Scientist: The target is an Fe-S metabolism associated domain-containing protein: MTDMPPKLAEIVDEFASAPRDVVLEMLLEFADAVPPLPAELAGHEGMEQVPECQTQFFLQATVQADGSVVTHFDCPPEAPTTRAFAGILAEGLAGATADEVLAVPDDLYARMGLAQAISPLRIRGGTAILARLKRQVAASSAEG

The starting minibinder is: SRERAELRRRLRELLERFEGRPVEEALAAFPEVADMSPRLRRLFRVMVRTRSPEMVEVFVEAALAAR

This is the structural model for those sequences.
């Protein structure tokens, strides 16, 4: 019934149709586009660490009063693949409803055809980011 | 179509003109990209950096679909 966010679906189609030899450059674009944390989150208060990423990766997802999801990520620059996963979600989930976010398939990054360019370990990290994000959205929805 | 052919030609000329030069110079030479969506601007940068003929087609189709 509810589809994944339209912006995210567009990103998935971009990767699925991209020439194989440009996939890493596309990922680097998303890594460079991760928004900085707002100042009030600089200490990572209220953010969840994602140890599956094998780096200091933090995420927070909340559902606002209008039903829209807000995400925040912090990820070291030396982990560009992991940063790319955050960048994809930051853009793809912008303005999305909680129901749209929860409709995102758990195997999102596999559907994007990234297994040819990215190791299984990195894919598992991205899967964990998404799973933890969806859990936070579900918890935030139940409280409102 | 005529729009598709003209855009493709302009982009191929841009890639040749700016070969080996910073992507920022190509952006300045194609100023209508500044008014495009963040997605289209990303595809443009990827096209310029990789110089992929296939990315020219990807960008052309995405830009026309956005109209």
């Amino acid at each position: 019934m509810t589809d994944m966010p339209p912006k995210l679906a567009e990103i998935v189609d971009e990767f699925a149709s991209a020439p194989r030899d440009v996939v890493l450059e596309m990922l680097l674009e998303f890594a460079d586009a991760v928004p900085p944390l707002p100042a009030e989150l600089a200490g990572h208060e209220g953010m969840e660490q994602v140890p599956e990423c094998q780096t200091q990766f933090f995420l927070q997802a909340t559902v606002q009063a209008d039903g829209s999801v807000v995400t925040h990520f912090d990820c070291p620059p030396e982990a560009p693949t992991t940063r790319a996963f955050a960048g994809i979600l930051a853009e793809g989930l912008a303005g999305a409803t909680a129901d749209e976010v929860l409709a995102v398939p758990d195997d999102l990054y596999a559907r994007m055809g990234l297994a040819q360019a990215i190791s299984p370990l990195r894919i598992r990290g991205g899967t964990a980011i998404l799973a933890r994000l969806k859990r936070q959205v579900a918890a935030s929805s139940a409280e409102g | 179509s005529r729009e598709r052919a003209e855009l493709r030609r302009r982009l191929r000329e841009l890639l040749e003109r700016f070969e080996g030069r910073p992507v920022e110079e190509a952006l300045a030479a194609f100023p209508e990209v500044a008014d495009m969506s963040p997605r289209l601007r990303r595809l443009f940068r990827v096209m310029v950096r990789t110089r992929s003929p296939e990315m020219v087609e990807v960008f052309v189709e995405a830009a026309l679909a956005a109209r």

Colleague: All structures and outcomes here are computed predictions, with no experimental confirmation.

Scientist: Do the binder edits V23S, V46R and M55S reduce affinity?

Colleague: Yes, predicted affinity falls sharply, with no reliable pose. V46 sat against target V22, E25 and M26, and M55 against target P19 and V22, while binder V23 had no steady contact. Polar replacements probably suit this largely hydrophobic patch poorly.

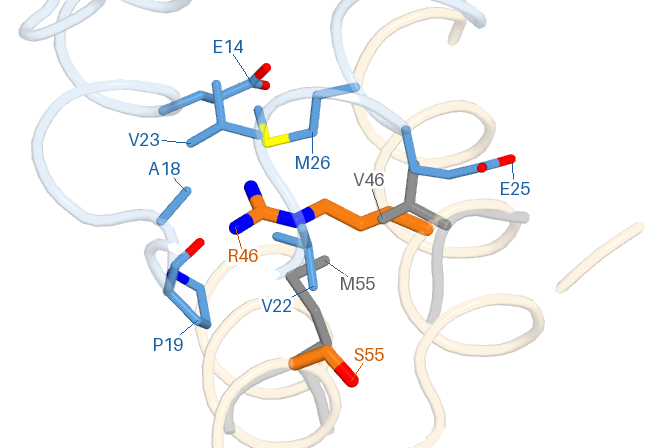
V46R and M55S near target P19, V22, E25 and M26, with old side chains gray, new ones orange and target residues blue. The close-ups each come from a single predicted structure, whose polar contacts are dashed; some don't hold up in repeat predictions, and the text doesn't count them.

Scientist: Do R39K, V46M and S52Y improve complementarity?

Colleague: No, predicted binding is far worse, and the placement is uncertain. R39 formed salt bridges with target E10 and E14, and loop residue S52 only grazed the target. Lysine has less reach, and bulkier residues at 46 and 52 may crowd target V22.

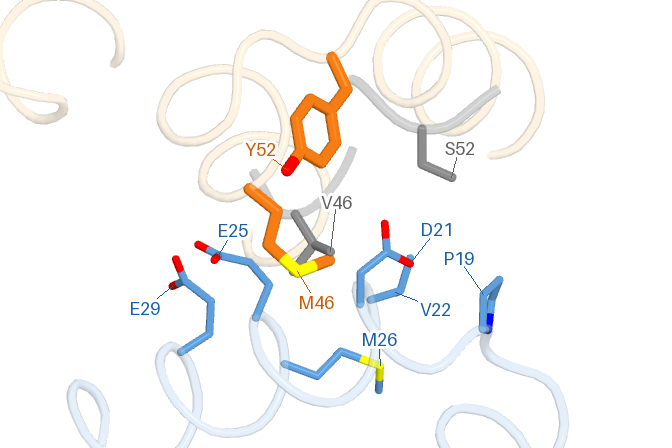
V46M and S52Y near target P19, D21, V22 and M26.

Scientist: Can I order R49L, E54N and M55Y without worrying about losing binding?

Colleague: No, binding is expected to drop steeply, and no clear pose emerges. Leucine cannot replace R49's salt bridges to target E25 and E29, though the two edits beside target P19 could also contribute.

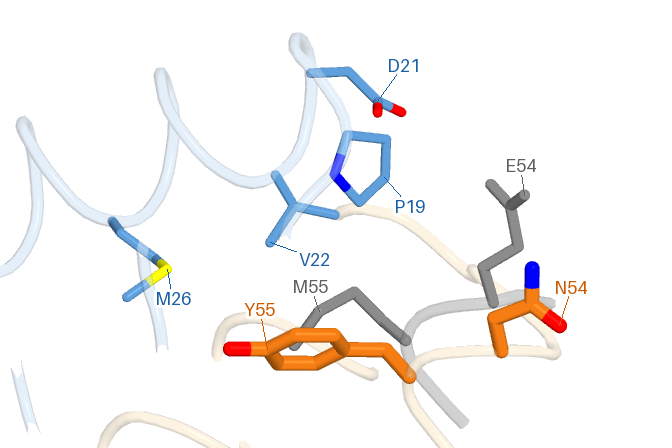
M55Y and E54N near target P19, D21, V22 and M26.

Scientist: Does L64E compromise recognition of the target?

Colleague: Yes, predicted recognition suffers. Neither side chain at this helix 5 position steadily touches the target, yet V46 loses contact with target V22, and E54 with target P19. The new charge may disturb how the binder's helices sit together.

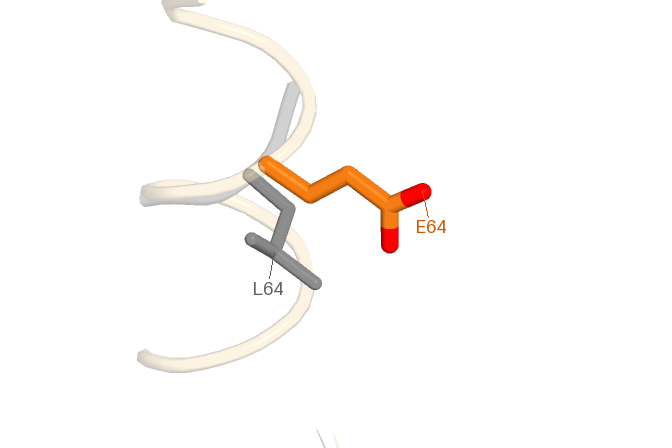
L64E, with no target residue close enough to draw.

Scientist: I'm worried R39K, L43N and T50Y might wreck binding. Should I be?

Colleague: Yes, binding is predicted to worsen greatly, leaving no dependable pose. R39 and L43 both met target E14, and T50 rested on target V22 and E25. Tyrosine may be too large there, but this mutant cannot separate the three effects.

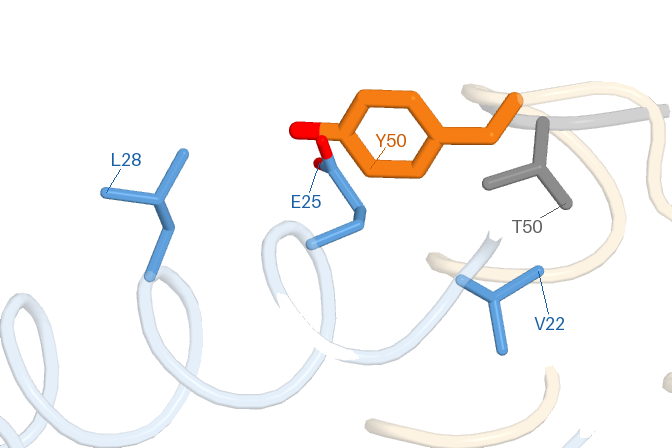
T50Y, overlaid on the earlier pose, near target V22, E25 and L28.

Scientist: Does E54Q reduce affinity?

Colleague: No, predicted affinity stays about the same. Glutamine keeps the contact with target P19 and removes a negative charge near target D21, so that repulsion apparently costs little. The starting design remains the current lead.

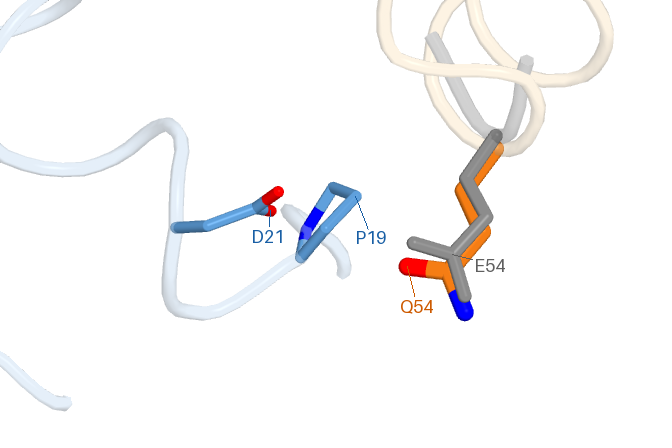
E54Q beside target P19 and D21.

Scientist: Do R42P, R49K and T50K improve the fit?

Colleague: No, modelled binding is much worse, without a convincing arrangement. R42 formed salt bridges with target E14 and E91. Proline removes that charge and probably distorts helix 4, which also carries the two new lysines, whose effects are unresolved.

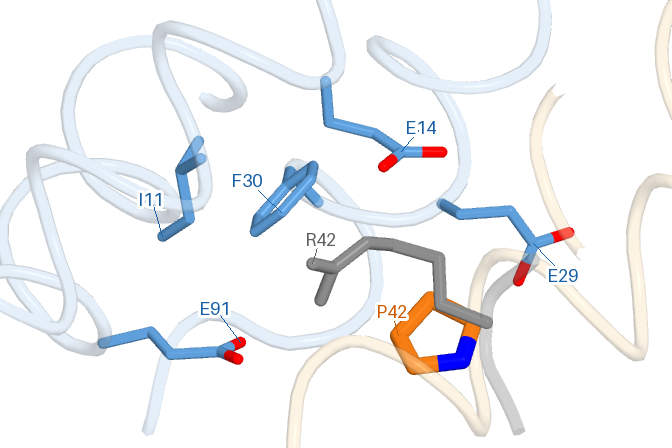
R42P near target E14, E29, F30 and E91.

Scientist: Can I order R42V alone without risking binding?

Colleague: No, predicted binding collapses, and the binder finds no settled position. Besides its salt bridges, R42 lay against target E29 and F30. Short, neutral valine cannot pair with glutamates, so arginine's reach and charge probably both matter.

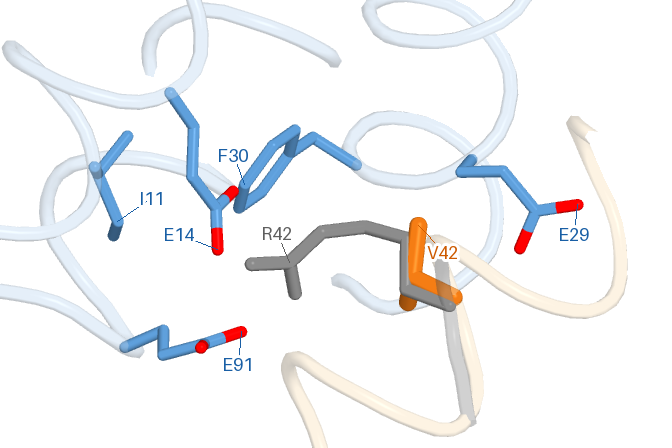
R42V, overlaid on the earlier pose, near target E14, E29, F30 and E91.

Scientist: Do R49K, E54K and M55F compromise recognition?

Colleague: No, predicted recognition improves, and this mutant becomes the current lead. K49 keeps the salt bridges to target E25 and E29. K54 still touches target P19, without a like charge near target D21. F55 retains target P19 and V22 and adds M26. Any of the three could supply the gain.

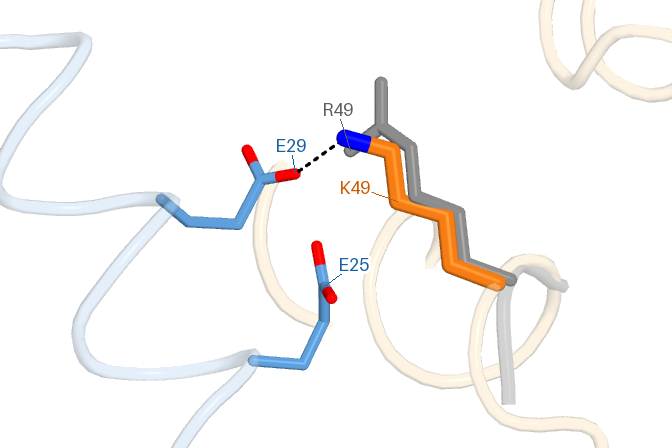
R49K beside target E25 and E29.

Scientist: Should I worry about adding R42P, V46A and K54M?

Colleague: Yes, binding is predicted to fall far below the current lead's, with no trustworthy pose. Proline removes the salt bridge to target E91 and may bend helix 4. Alanine offers less surface to target V22, E25 and M26, and methionine's effect beside target P19 is unclear.

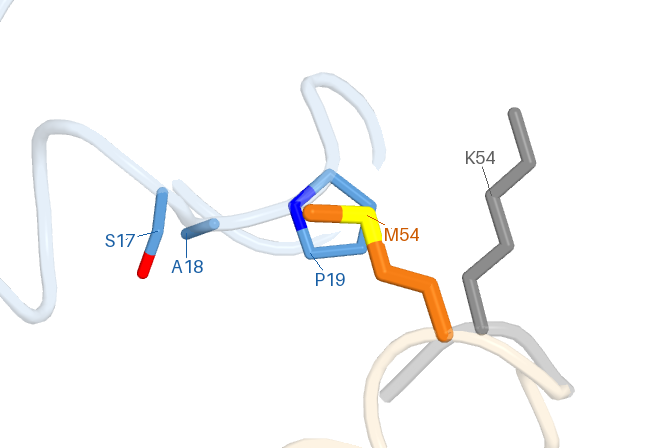
K54M, overlaid on the earlier pose, near target S17, A18 and P19.

Scientist: Do the binder edits V23S, E25R and V46R lower affinity?

Colleague: Yes, computed affinity drops heavily, and the complex is poorly defined. Binder V23 and E25, in helix 2, had no steady target contacts. Arginine may not fit valine's place against target V22 and M26, despite the acids nearby, though the helix 2 edits could also affect the fold.

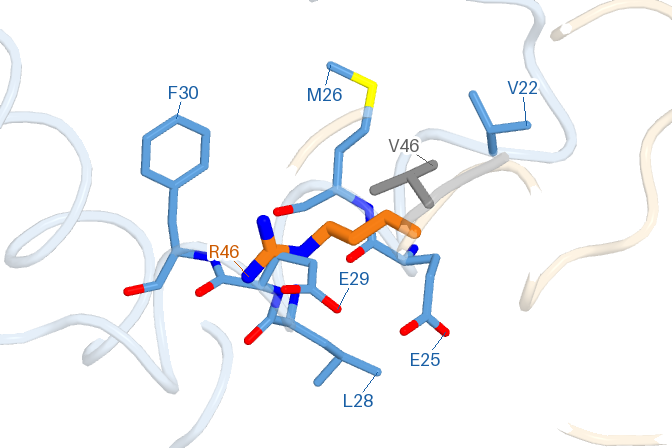
V46R, overlaid on the earlier pose, near target V22, E25, M26 and E29.

Scientist: Does R4L improve complementarity?

Colleague: No, predicted binding worsens. Position 4, in helix 1, has no steady target contact before or after. V46 loses its contact with target V22, but the contacts don't explain how the edit causes that.

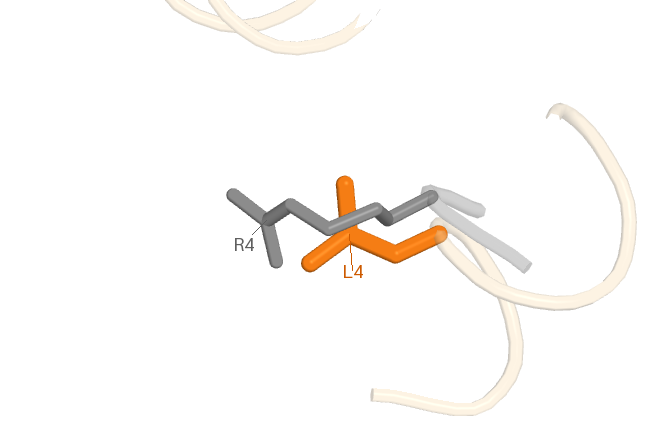
R4L, with no target residue close enough to draw.

Scientist: Could I order R39E, R45L and K49T and keep binding?

Colleague: No, predicted binding drops severely, with no reliable placement. R39 paired with target E10 and E14, R45 with target E29, and K49 with target E25 and E29. Removing two positive charges and reversing a third probably spoils the match to this acidic surface.

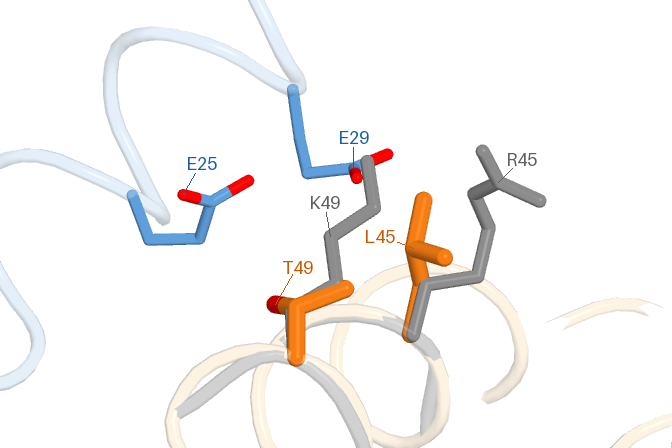
K49T and R45L, overlaid on the earlier pose, near target E25 and E29.

Scientist: Does F55D compromise recognition?

Colleague: Yes, modelled recognition is badly compromised, and the pose becomes uncertain. F55 covered target P19, V22 and M26. Aspartate is costly to bury against these nonpolar residues, which suggests that position 55 needs a hydrophobic side chain.

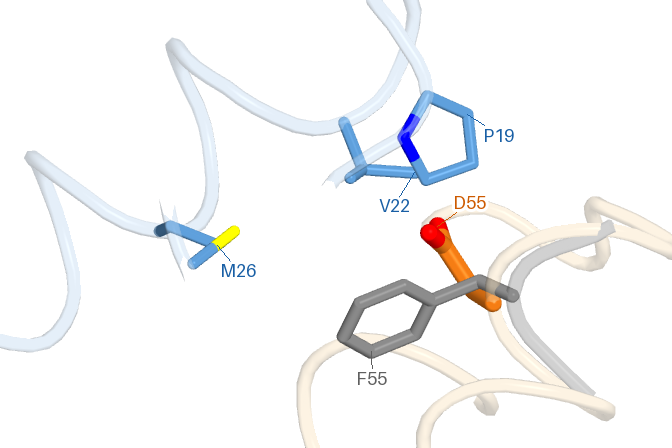
F55D, overlaid on the earlier pose, near target P19, V22 and M26.

Scientist: I'm worried L43Q might wreck binding. Should I be?

Colleague: No, it is predicted to enhance binding, and it joins the current lead. Leucine in helix 4 rested against target E14, which glutamine only brushes, and R39 loses its packing and salt bridge with target E10. These contacts don't explain the gain.

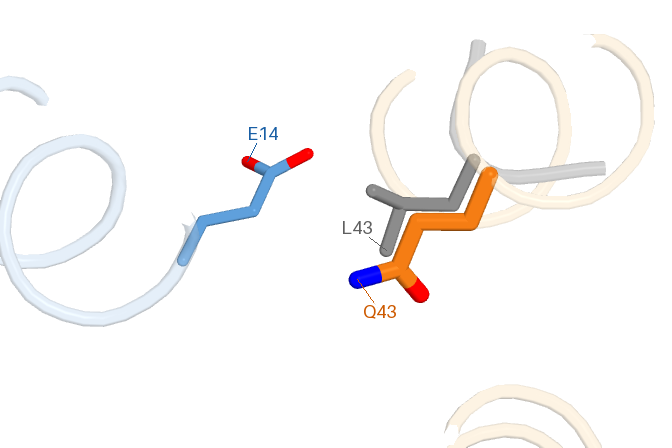
L43Q beside target E14.

Scientist: Do E13A, K54E and F55M reduce affinity?

Colleague: No, they raise predicted affinity, and all three carry forward. Binder position 13, in helix 1, has no steady target contact either way. Positions 54 and 55 regain their starting residues: E54 keeps target P19 but restores the like charge near D21, and M55 keeps target P19 and V22. Meanwhile, R39 gains salt bridges to target E10 and D13, which may help, though no single edit can take the credit.

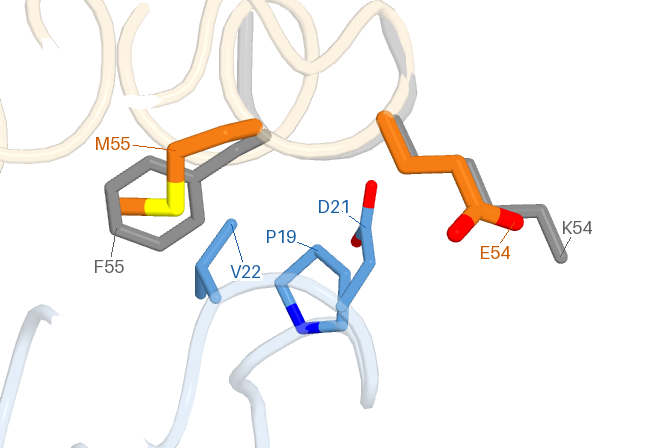
F55M and K54E near target P19, D21 and V22.

Scientist: Do R39A, Q43Y and V46L improve complementarity?

Colleague: No, predicted binding is far weaker, with no clear pose. Alanine cannot form R39's salt bridges to target E10 and D13. Tyrosine adds bulk where Q43 skimmed target E14, and leucine may fit target V22 and M26 less neatly than valine.

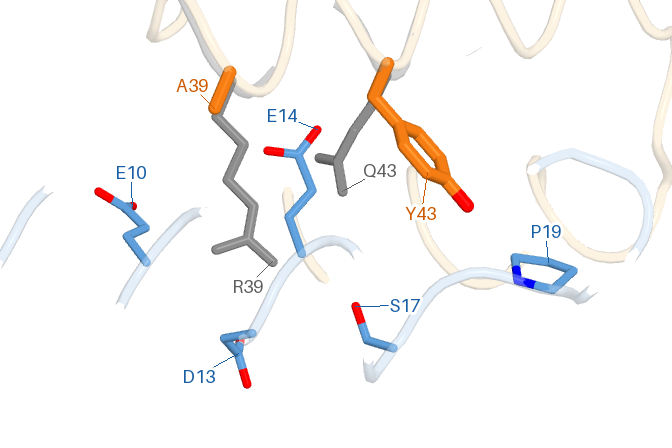
R39A and Q43Y, overlaid on the earlier pose, near target E10, D13 and E14.

Scientist: Which design is best overall?

Colleague: The one carrying E13A, L43Q and R49K, predicted to bind far better than the start: SRERAELRRRLRALLERFEGRPVEEALAAFPEVADMSPRLRRQFRVMVKTRSPEMVEVFVEAALAAR

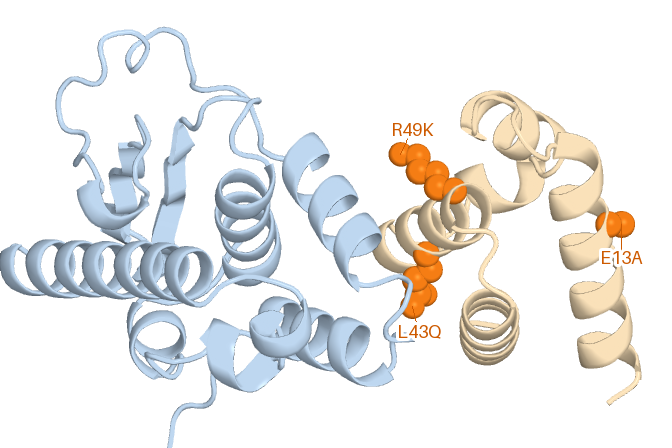
The final complex, with the target pale blue, the binder pale orange and side chains that differ from the start as orange spheres.

Scientist: What does this target want from a binder?

Colleague: The predictions favor long, positive side chains along helix 4, facing the target's acids: R39 for E10 and D13, R42 for E14 and E91, R45 for E29, and K49 for E25 and E29. The evidence is clearest for R42, the only one edited alone.

They also favor covering the target's nonpolar patch of P19, V22 and M26, with compact V46 and T50 and a hydrophobic methionine or phenylalanine at 55. In the best design, binder V58 also touches target P19, and S52 hydrogen bonds to target D21. Glutamine is preferred to leucine at 43, and position 54 tolerates different charges.

They disfavor stripping the positive charges, proline in helix 4 and aspartate at 55. Larger residues at 46 or 50 also look risky, though those only appear alongside other edits. Even positions away from the interface need care, since R4L and L64E each weaken predicted binding.